# A nanobody at an acidic helical site of Ambispora 620_t:CDS:1

An aspartate on a helix, one turn from a pair of isoleucines, gives this site its character: a negative charge directly beside a hydrophobic patch. The target is 620_t:CDS:1 from Ambispora, possibly a single domain of it, and the binder is a 117-residue nanobody. Every structure and binding verdict here comes from computation, with no experiment behind it.

Target sequence: MSSSSKDSENEMINPDEQESEKSKDDKLIDQLIILYYKQTLIYWDSTVQSTIETWISKNNHNLAHIINLLEQRKETSIECACLLGFFYHYGIGFNSKNYDEAFQLYQYAADKDDSFANIQIGELYQIIKKDDARAKEAYKRAALLGHPQGAYKYAYFLCRKEKIYWIRKSAEKGFEAAQQDMASHCHYGYGVLKDVHCALSWLLKYSKSNSQARIGYLKLAWKFNIL

Starting nanobody: QVQLVESGGGLVQSGDSLRLSCTASGRSIRYFALGWYRQAPGKRRELVADISPLGETNYADSVKGRFTISRDNTKDTVYLQMNSLKPEDTAVYYCNAFDLANQRNYWGKGTQVTVSS

In silico complex, binder last:
């Protein structure tokens, strides 16, 4: 039976190694947070979810580790709370969705003016709680905070010129669905004067994020001899 | 909600160095894009340098090689190291923070930099 005399010699821990491991976790969460919020500016939640899951898998990150880091940071980082809320909302890394936990985390972030958290609060009110009045209020807050998805969601509670105003604001900030809507509105004259050049301008912007939009741009430009 | 306070401005001679600092309060600016702008008398406000949340930097051509932007996320602070200062660098320097998540800009009140020949 040999004794482990080597145990006392392992007391010297390199402080730079501890800093490097914390720095790795910080970089991981920072990259994920930036990816998450950038995607929300352009795409619907299903695309955002798919992009996050693909990024985690492609980079061989441990999802349970990420959730643990988010749990540790949820009371000191608005952005980590919002992302962890998104994980509960869609069941990312869990056996099932947890709307109550998602709502609590989103509420924390929304109370500190996180615009995407306000959108998510609005979606939970609209879809889960069936409360359109509170959903509209939450989307309005997100729109006024400047989030293009919030502007788009808010617009669909409005009519006529007010609706078009907010759809245009959303499209100008790059929200894909709003750019598609503006192209249709300009093409067919829905609430604006019919203007094929306006429609093509929006389709060109939309085509930067969507290959189907590129096809639509080329078809319309060819039809009107603009190419 | 986010307040930005610049410091480090002053009167210096041509060829001198200065370091500007800008500290945020109210919220963490970890996930903000940060930048320095300047405005000389009678001129438009122009970008000097910016730095992304992940550390990517961009500089105006007129300051490349002389100025360095950096950030310290643990202190919610952005810096501008200004070397080889010229009279043409005389301006009020403004700190900017862009909240990516909320699509909102925040501006400091500015700090005067004067470079005499």
């Amino acid at each position: 039976m040999s004794s482990s005399s080597k145990d006392s010699e392992n007391e010297m821990i390199n402080p730079d190694e501890q800093e490097s491991e914390k720095s790795k976790d910080d970089k991981l969460i920072d990259q994920l947070i930036i990816l998450y919020y950038k995607q929300t500016l352009i795409y619907w939640d299903s695309t955002v979810q798919s992009t996050i899951e693909t990024w985690i898998s492609k980079n061989n990150h441990n999802l349970a580790h990420i959730i643990n880091l988010l749990e540790q940071r949820k009371e000191t980082s608005i952005e980590c709370a919002c992302l962890l809320g998104f994980f509960y909302h869609y069941g990312i890394g869990f056996n099932s969705k947890n709307y109550d936990e998602a709502f609590q985390l989103y509420q924390y972030a929304a109370d500190k003016d996180d615009s995407f958290a306000n959108i998510q609060i609005g979606e939970l009110y609209q879809i889960i709680k069936k409360d359109d009045a509170r959903a509209k209020e939450a989307y309005k807050r997100a729109a006024l905070l400047g989030h293009p998805q919030g502007a788009y969601k808010y617009a669909y509670f409005l009519c006529r010129k007010e609706k078009i105003y907010w759809i245009r604001k959303s499209a100008e900030k790059g929200f894909e669905a709003a750019q598609q809507d503006m192209a249709s509105h300009c093409h067919y004259g829905y609430g604006v004067l019919k203007d094929v050049h306006c429609a093509l301008s929006w389709l060109l912007k939309y085509s930067k994020s969507n290959s189907q939009a590129r096809i639509g741009y080329l078809k319309l430009a060819w039809k009107f001899n603009i190419l | 909600q986010v307040q930005l306070v610049e410091s480090g401005g002053g009167l210096v001679q041509s060829g001198d160095s200065l370091r500007l600092s800008c500290t945020a309060s109210g919220r963490s600016i970890r996930y903000f894009a940060l930048g320095w702008y300047r405005q000389a008398p009678g001129k438009r406000r122009e970008l000097v340098a910016d730095i992304s949340p992940l550390g990517e930097t961009n500089y105006a051509d007129s300051v490349k090689g002389r100025f360095t932007i950096s950030r310290d996320n643990t202190k919610d602070t952005v810096y501008l190291q200004m070397n080889s200062l010229k009279p043409e660098d005389t301006a009020v320097y403004y700190c900017n923070a862009f909240d990516l998540a909320n699509q909102r800009n925040y501006w400091g009140k500015g700090t005067q930099v004067t470079v005499s020949s």

Numbering is sequential along each chain and follows no antibody scheme. In the starting model, the binder's CDR1 meets target D30, I33, I34, I78 and E79, while CDR2 rests around target I34. CDR3 extends past target Y37 and L41 to D113, S115 and L145. Each trial mutates the reference, meaning the best design so far, and is compared with it.

## CDR1 and CDR3 along the helices

Trial 1 changes R to Y at position 30 and R to I at position 104, and predicted affinity decreases sharply. In the reference, binder R30 forms a salt bridge with target D30, and binder R104 lies against target L145. The variant has no reliable placement. Losing positive charge near an acidic surface is a plausible cause.

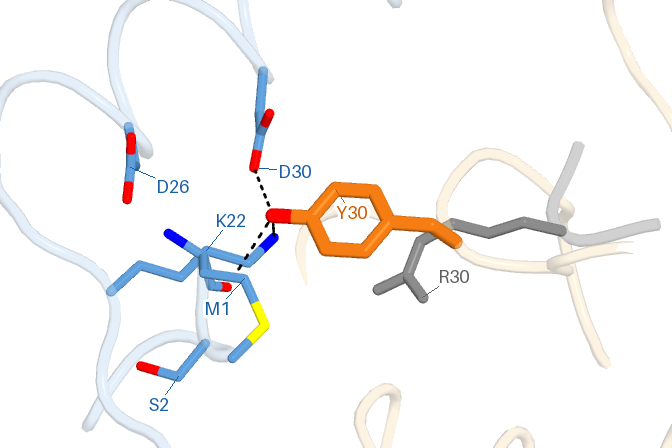
R to Y at position 30 near target D26 and D30, with the old side chain gray, the new one orange and target residues blue. Only one of the repeated predictions is pictured each time, with dashes for its possible hydrogen bonds; the text counts only contacts that most of the models share.

Trial 2, Y to F at position 31 with L to Y at position 100, is predicted to be very harmful. Binder Y31 hydrogen-bonds to target D30 and nestles against I33, I34 and E79, while binder L100 touches target I34 and K38. The model cannot place the variant, so the missing hydroxyl at 31 and the added bulk at 100 are both suspects.

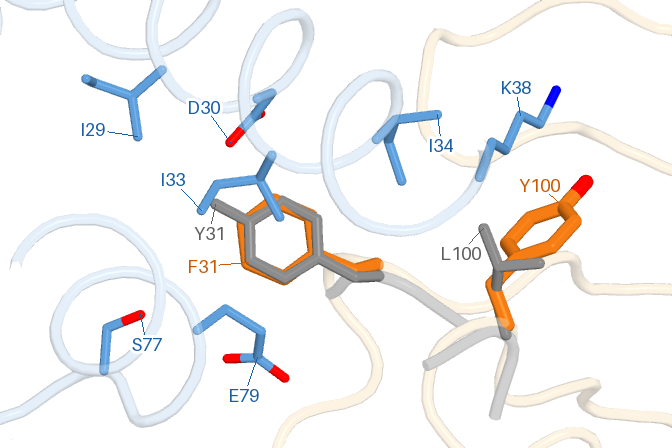
Y to F at position 31 and L to Y at position 100, with target D30, I34 and K38.

Trial 3 combines R to W at position 30, Y to F at position 31 and A to E at position 101. By the model, it is far less likely to bind, and its position is uncertain. The new CDR1 side chains cannot reproduce the old polar bonds to target D30. Binder A101, which touches target Y37 and bonds to S115 through its backbone, becomes an acid that may be repelled by target D114.

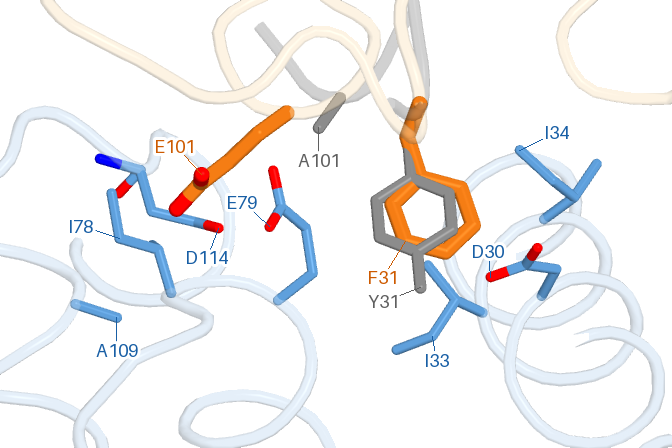
Y to F at position 31 and A to E at position 101, laid onto the reference pose near target D30, E79 and D114.

In trial 4, R to G at position 27, L to F at position 100 and A to V at position 101 are together expected to hurt badly. Binder R27 leans on target I78 and pairs with E79, neither of which glycine has a side chain to do. The larger CDR3 residues may also crowd target I34 and Y37, though no dependable structure confirms this.

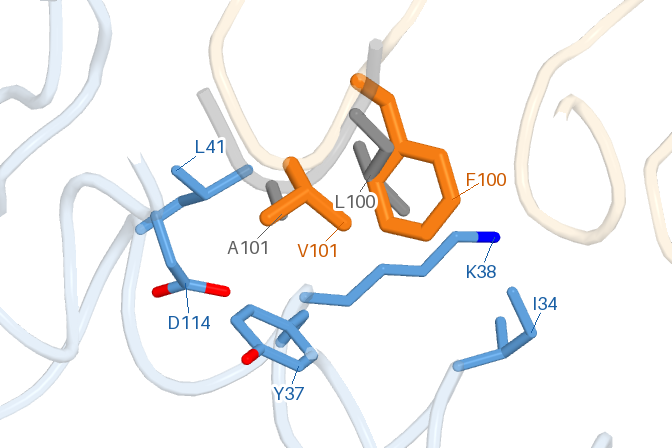
A to V at position 101 and L to F at position 100, with target I34, Y37 and K38.

## CDR3, the target's loops and neighbouring contacts

Trial 5 changes D to S at position 99 and Q to R at position 103, and predicted affinity increases. Binder Q103 touches target L41, whereas R103 reaches S115, L145, G146 and H147 and hydrogen-bonds to the G146 backbone, despite the like charge of target K173 nearby. Binder A101 trades target Y37 for I78, E79 and D114, and binder N102 loses its bonds to the target backbone.

Position 99 makes no lasting contact in either form, but removing an acid may suit this acidic site or let CDR3 settle differently. The credit cannot be divided, and both mutations enter the reference.

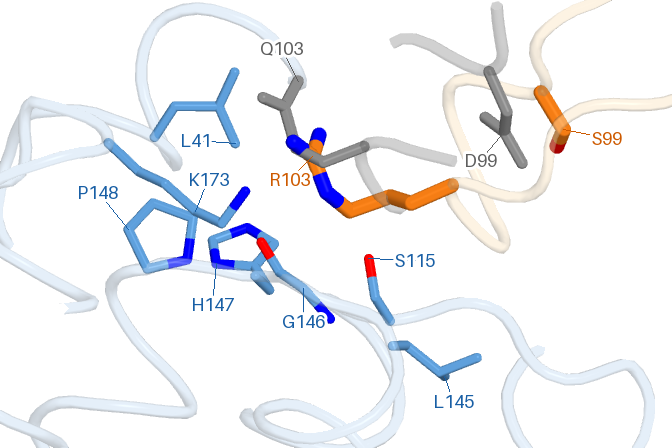
Q to R at position 103 and D to S at position 99, with target L41, G146, H147 and K173.

Trial 6 pairs Y to S at position 31 with N to D at position 102 and is predicted to be strongly harmful. No trustworthy complex emerges. Serine is probably too small to cover target I33 and E79 as Y31 does. Binder N102 rests on target D113, but the effect of an acid there cannot be separated from the loss of the ring.

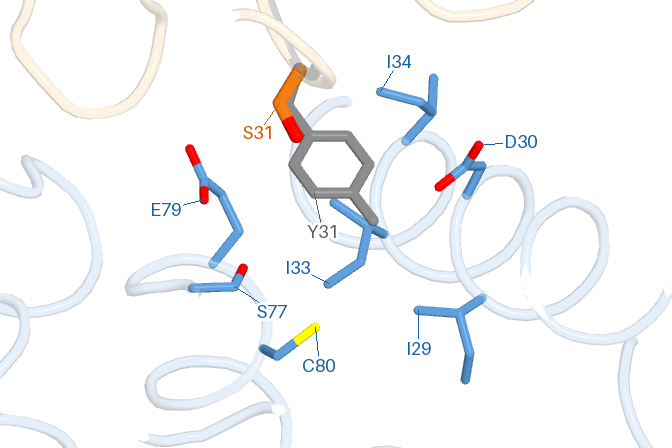
Y to S at position 31, laid onto the reference pose beside target D30, I33 and E79.

With L to G at position 100 and A to N at position 101, trial 7 is much less likely to bind, by the model. Binder L100 only grazes target I34, Y37 and S115, and G100 just brushes L41. Binder N101 touches target Y37 but lacks the alanine's backbone bonds to S115 and its fit against I78, E79 and D114. Binder R30 also loses a salt bridge to target D26, and N102 and R103 lose contact with target D113 and S115 respectively. A more flexible loop with a larger residue at 101 may seat poorly.

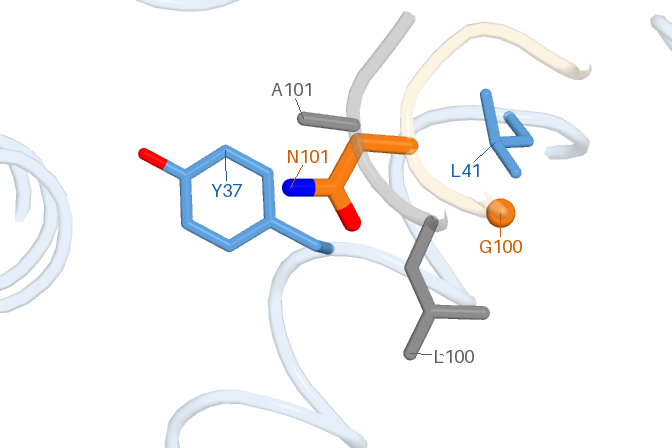
A to N at position 101 and L to G at position 100 near target Y37 and L41, with the old binder laid onto the new pose.

Trial 8 makes Y to L at position 31, L to E at position 54 and R to A at position 104. Predicted affinity decreases steeply, with no settled binding mode. In CDR2, L54 lies on target D30, Q31 and I34, so glutamate there would probably face a like charge. The variant also gives up the Y31 hydroxyl and the salt bridge that binder R104 now makes with target D113.

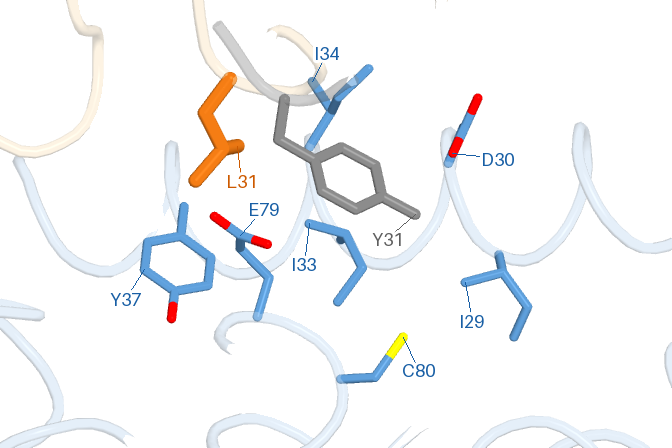
Y to L at position 31, with target D30, I33, I34 and E79.

Trial 9 brings P to F at position 53, R to K at position 103 and R to G at position 104, a set expected to hurt greatly. Binder P53 touches target I34 and may shape the CDR2 turn. Lysine may not reproduce the bond from R103 to target G146, and glycine cannot pair with target D113. The modelled complex is too uncertain to distinguish these explanations.

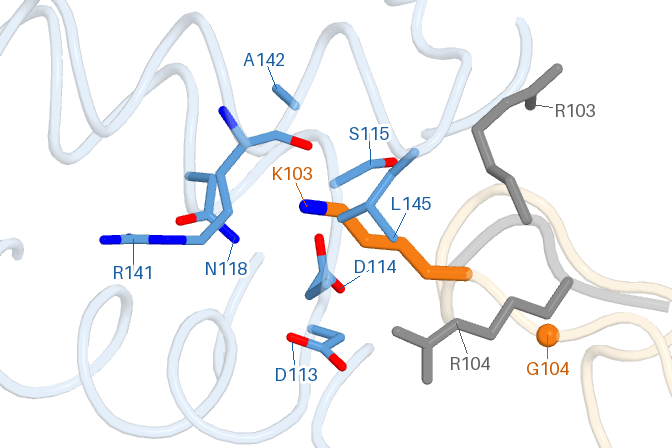
R to K at position 103 and R to G at position 104, laid onto the reference pose near target D113, S115 and L145.

Trial 10 changes S to G at position 52, N to E at position 102 and R to Q at position 103, and is predicted to be helpful. Position 52 in CDR2 has no persistent contact before or after, and binder E102 rests on target D113 as N102 does. The restored Q103 keeps target G146 and H147, giving up the backbone bond but also the positive charge near target K173. Binder A101 regains target Y37 and leaves I78.

Relief of repulsion may contribute, though the contacts do not explain why an acid is tolerated beside D113. All three mutations are carried forward.

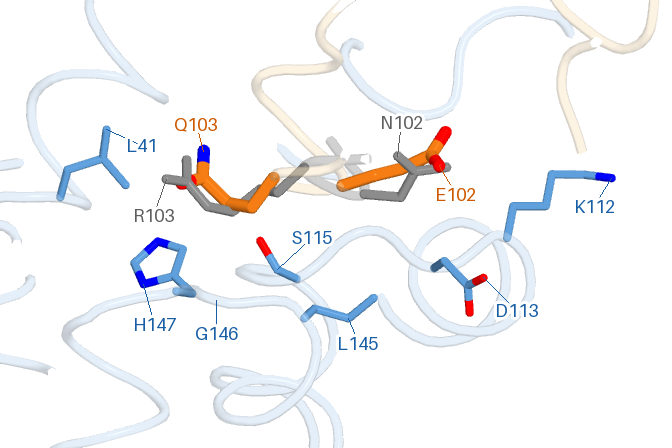
R to Q at position 103 and N to E at position 102, with target D113, G146 and H147.

## CDR1 between target D30 and E79, and the CDR3 flank

Trial 11, Y to A at position 31 and E to W at position 102, brings a large decrease in predicted affinity. Alanine would vacate the patch formed by target D30, I33, I34 and E79, while tryptophan adds bulk beside target D113. Either could be why the model finds no convincing fit.

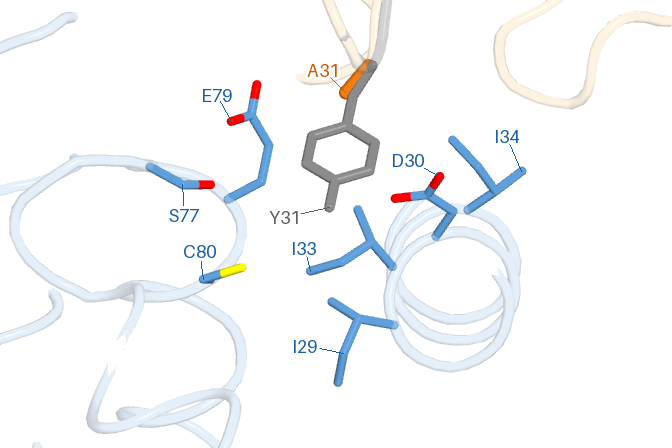
Y to A at position 31, laid onto the reference pose among target D30, I33, I34 and E79.

Trial 12 alters CDR1 with R to P at position 27, Y to F at position 31 and F to L at position 32. The model rates it far less likely to bind and leaves its placement unresolved. The groups that bond to target E79 and, from position 31, to D30 are gone. Binder F32 only skims target E79, so leucine there, like the new proline, may act through loop shape.

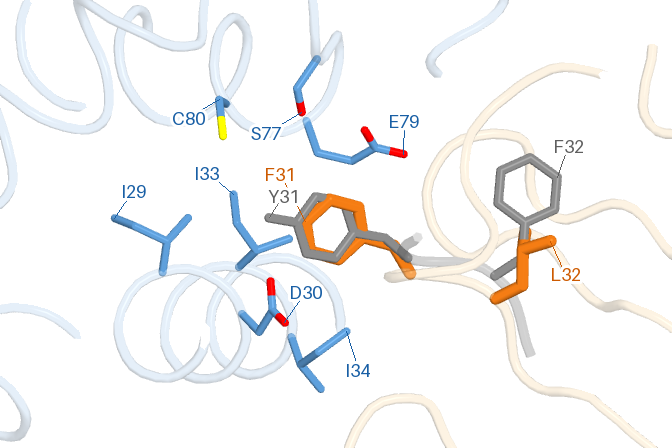
Y to F at position 31 and F to L at position 32, with target D30, I33 and E79.

In trial 13, Y to F at position 31 and E to R at position 102 are predicted to be very harmful as a pair. Binder F31 still covers target D30, I33, I34 and E79, but without the hydrogen bond. Binder R102 stays on target D113 and adds a bond to the K112 backbone. Meanwhile, binder R27 leaves target I78 and E79, and binder R104 loses its salt bridge to D113. Ring contact alone appears insufficient, although a new arginine next to R104 could matter as much as the missing hydroxyl.

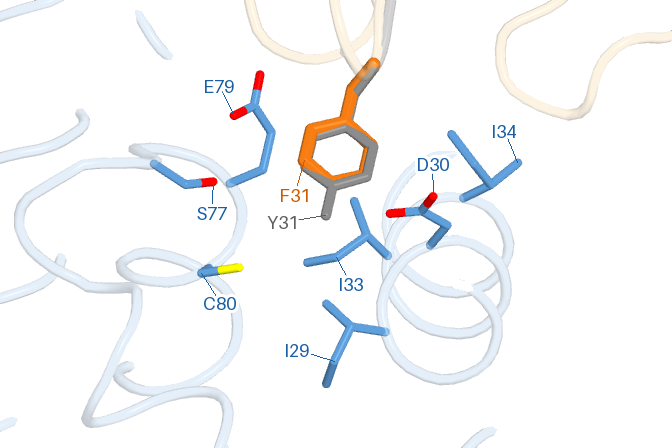
Y to F at position 31, with target D30, I33, I34 and E79.

Trial 14 introduces R to Q at position 27, R to K at position 30 and Y to R at position 31, and is expected to hurt severely. In the reference, binder R30 bridges target D26 and D30. Lysine keeps the charge with shorter reach, glutamine removes the charge facing target E79, and arginine probably suits the isoleucines poorly. No reliable pose is available to test these inferences.

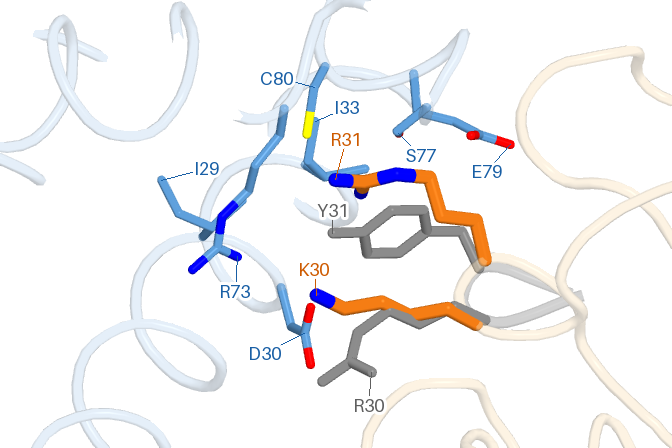
Y to R at position 31 and R to K at position 30, laid onto the reference pose near target D30, I33 and E79.

Trial 15 changes Y to W at position 31 and Q to Y at position 103, and predicted affinity decreases greatly. The binder shifts, and neither new ring holds a contact, whereas Y31 sits at target D30 and Q103 at G146 and H147. The links from binder R30 to target D26, L54 to Q31 and A101 to S115 also disappear. One or both rings may be too large for the original arrangement.

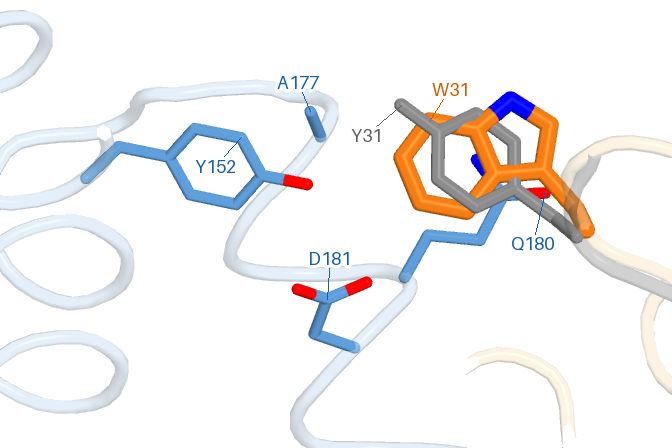
Y to W at position 31 with target Y152, A177, Q180 and D181, the old binder laid onto the new pose.

Trial 16 combines R to F at position 30, Y to D at position 31 and E to D at position 102, making binding far less likely by the model. The variant cannot be positioned with confidence. It removes the positive partner of target D26 and D30 and puts an acid beside them, which suggests repulsion. The effect of the shorter acid near target D113 is unknown.

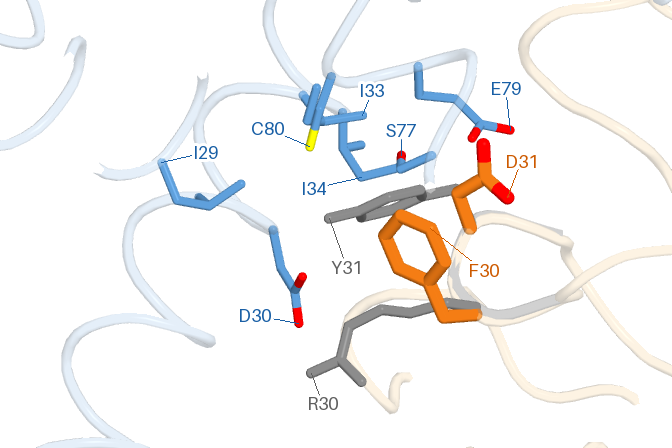
Y to D at position 31 and R to F at position 30, laid onto the reference pose near target D30, I34 and E79.

Trial 17, with R to E at position 27, F to L at position 32 and R to L at position 104, is predicted to be highly harmful. The charge facing target E79 is reversed, the ring that skims it is gone, and target D113 loses its salt-bridge partner. No credible complex results even with binder Y31 intact, suggesting that the surrounding residues matter too.

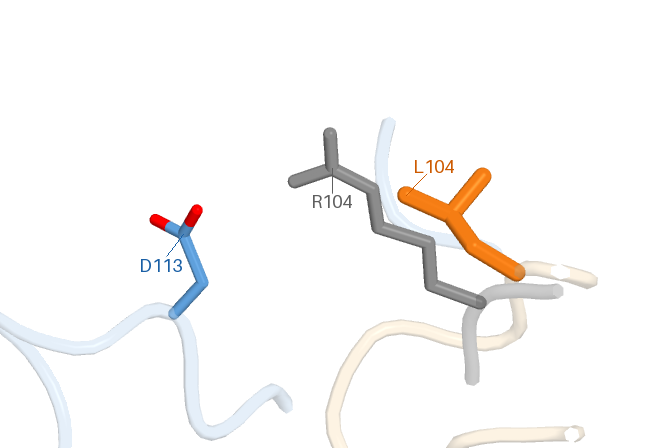
R to L at position 104, laid onto the reference pose beside target D113.

## The whole interface

The best design comes from trial 10, and its predicted affinity is far above that of the start. Its net mutations are S to G at position 52, D to S at position 99 and N to E at position 102. Only the last touches the target steadily, so the gain may owe something to loop conformation.

Final nanobody: QVQLVESGGGLVQSGDSLRLSCTASGRSIRYFALGWYRQAPGKRRELVADIGPLGETNYADSVKGRFTISRDNTKDTVYLQMNSLKPEDTAVYYCNAFSLAEQRNYWGKGTQVTVSS

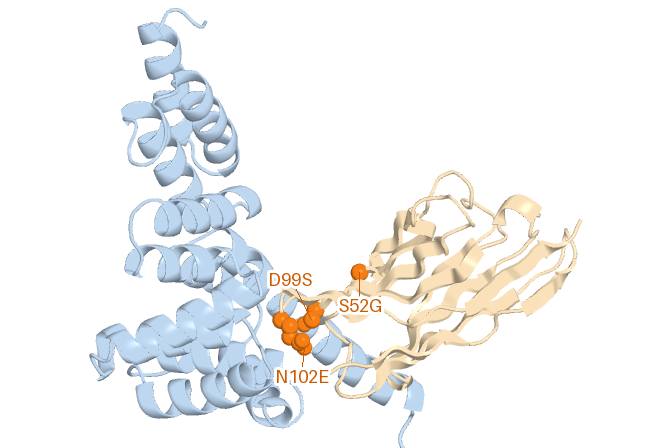
The final complex, with the target pale blue, the binder pale orange and side chains that differ from the start as orange spheres.

The predictions favor arginines facing the target's acids: binder R27 at E79, R30 at D26 and D30, and R104 at D113. They favor tyrosine at position 31, its ring on target I33 and I34 and its hydroxyl available to D30. Nonpolar P53 and L54 cover target I34, and L100 meets Y37. A small A101 lets the CDR3 backbone bond to target S115, with E102 against D113 and a neutral Q103 at G146 and H147.

They disfavor designs that replace Y31, remove those arginines, put acids at 27, 31 or 54, or enlarge position 101. Every trial changes several residues at once, so these cautions describe combinations and leave the cost of each single mutation open.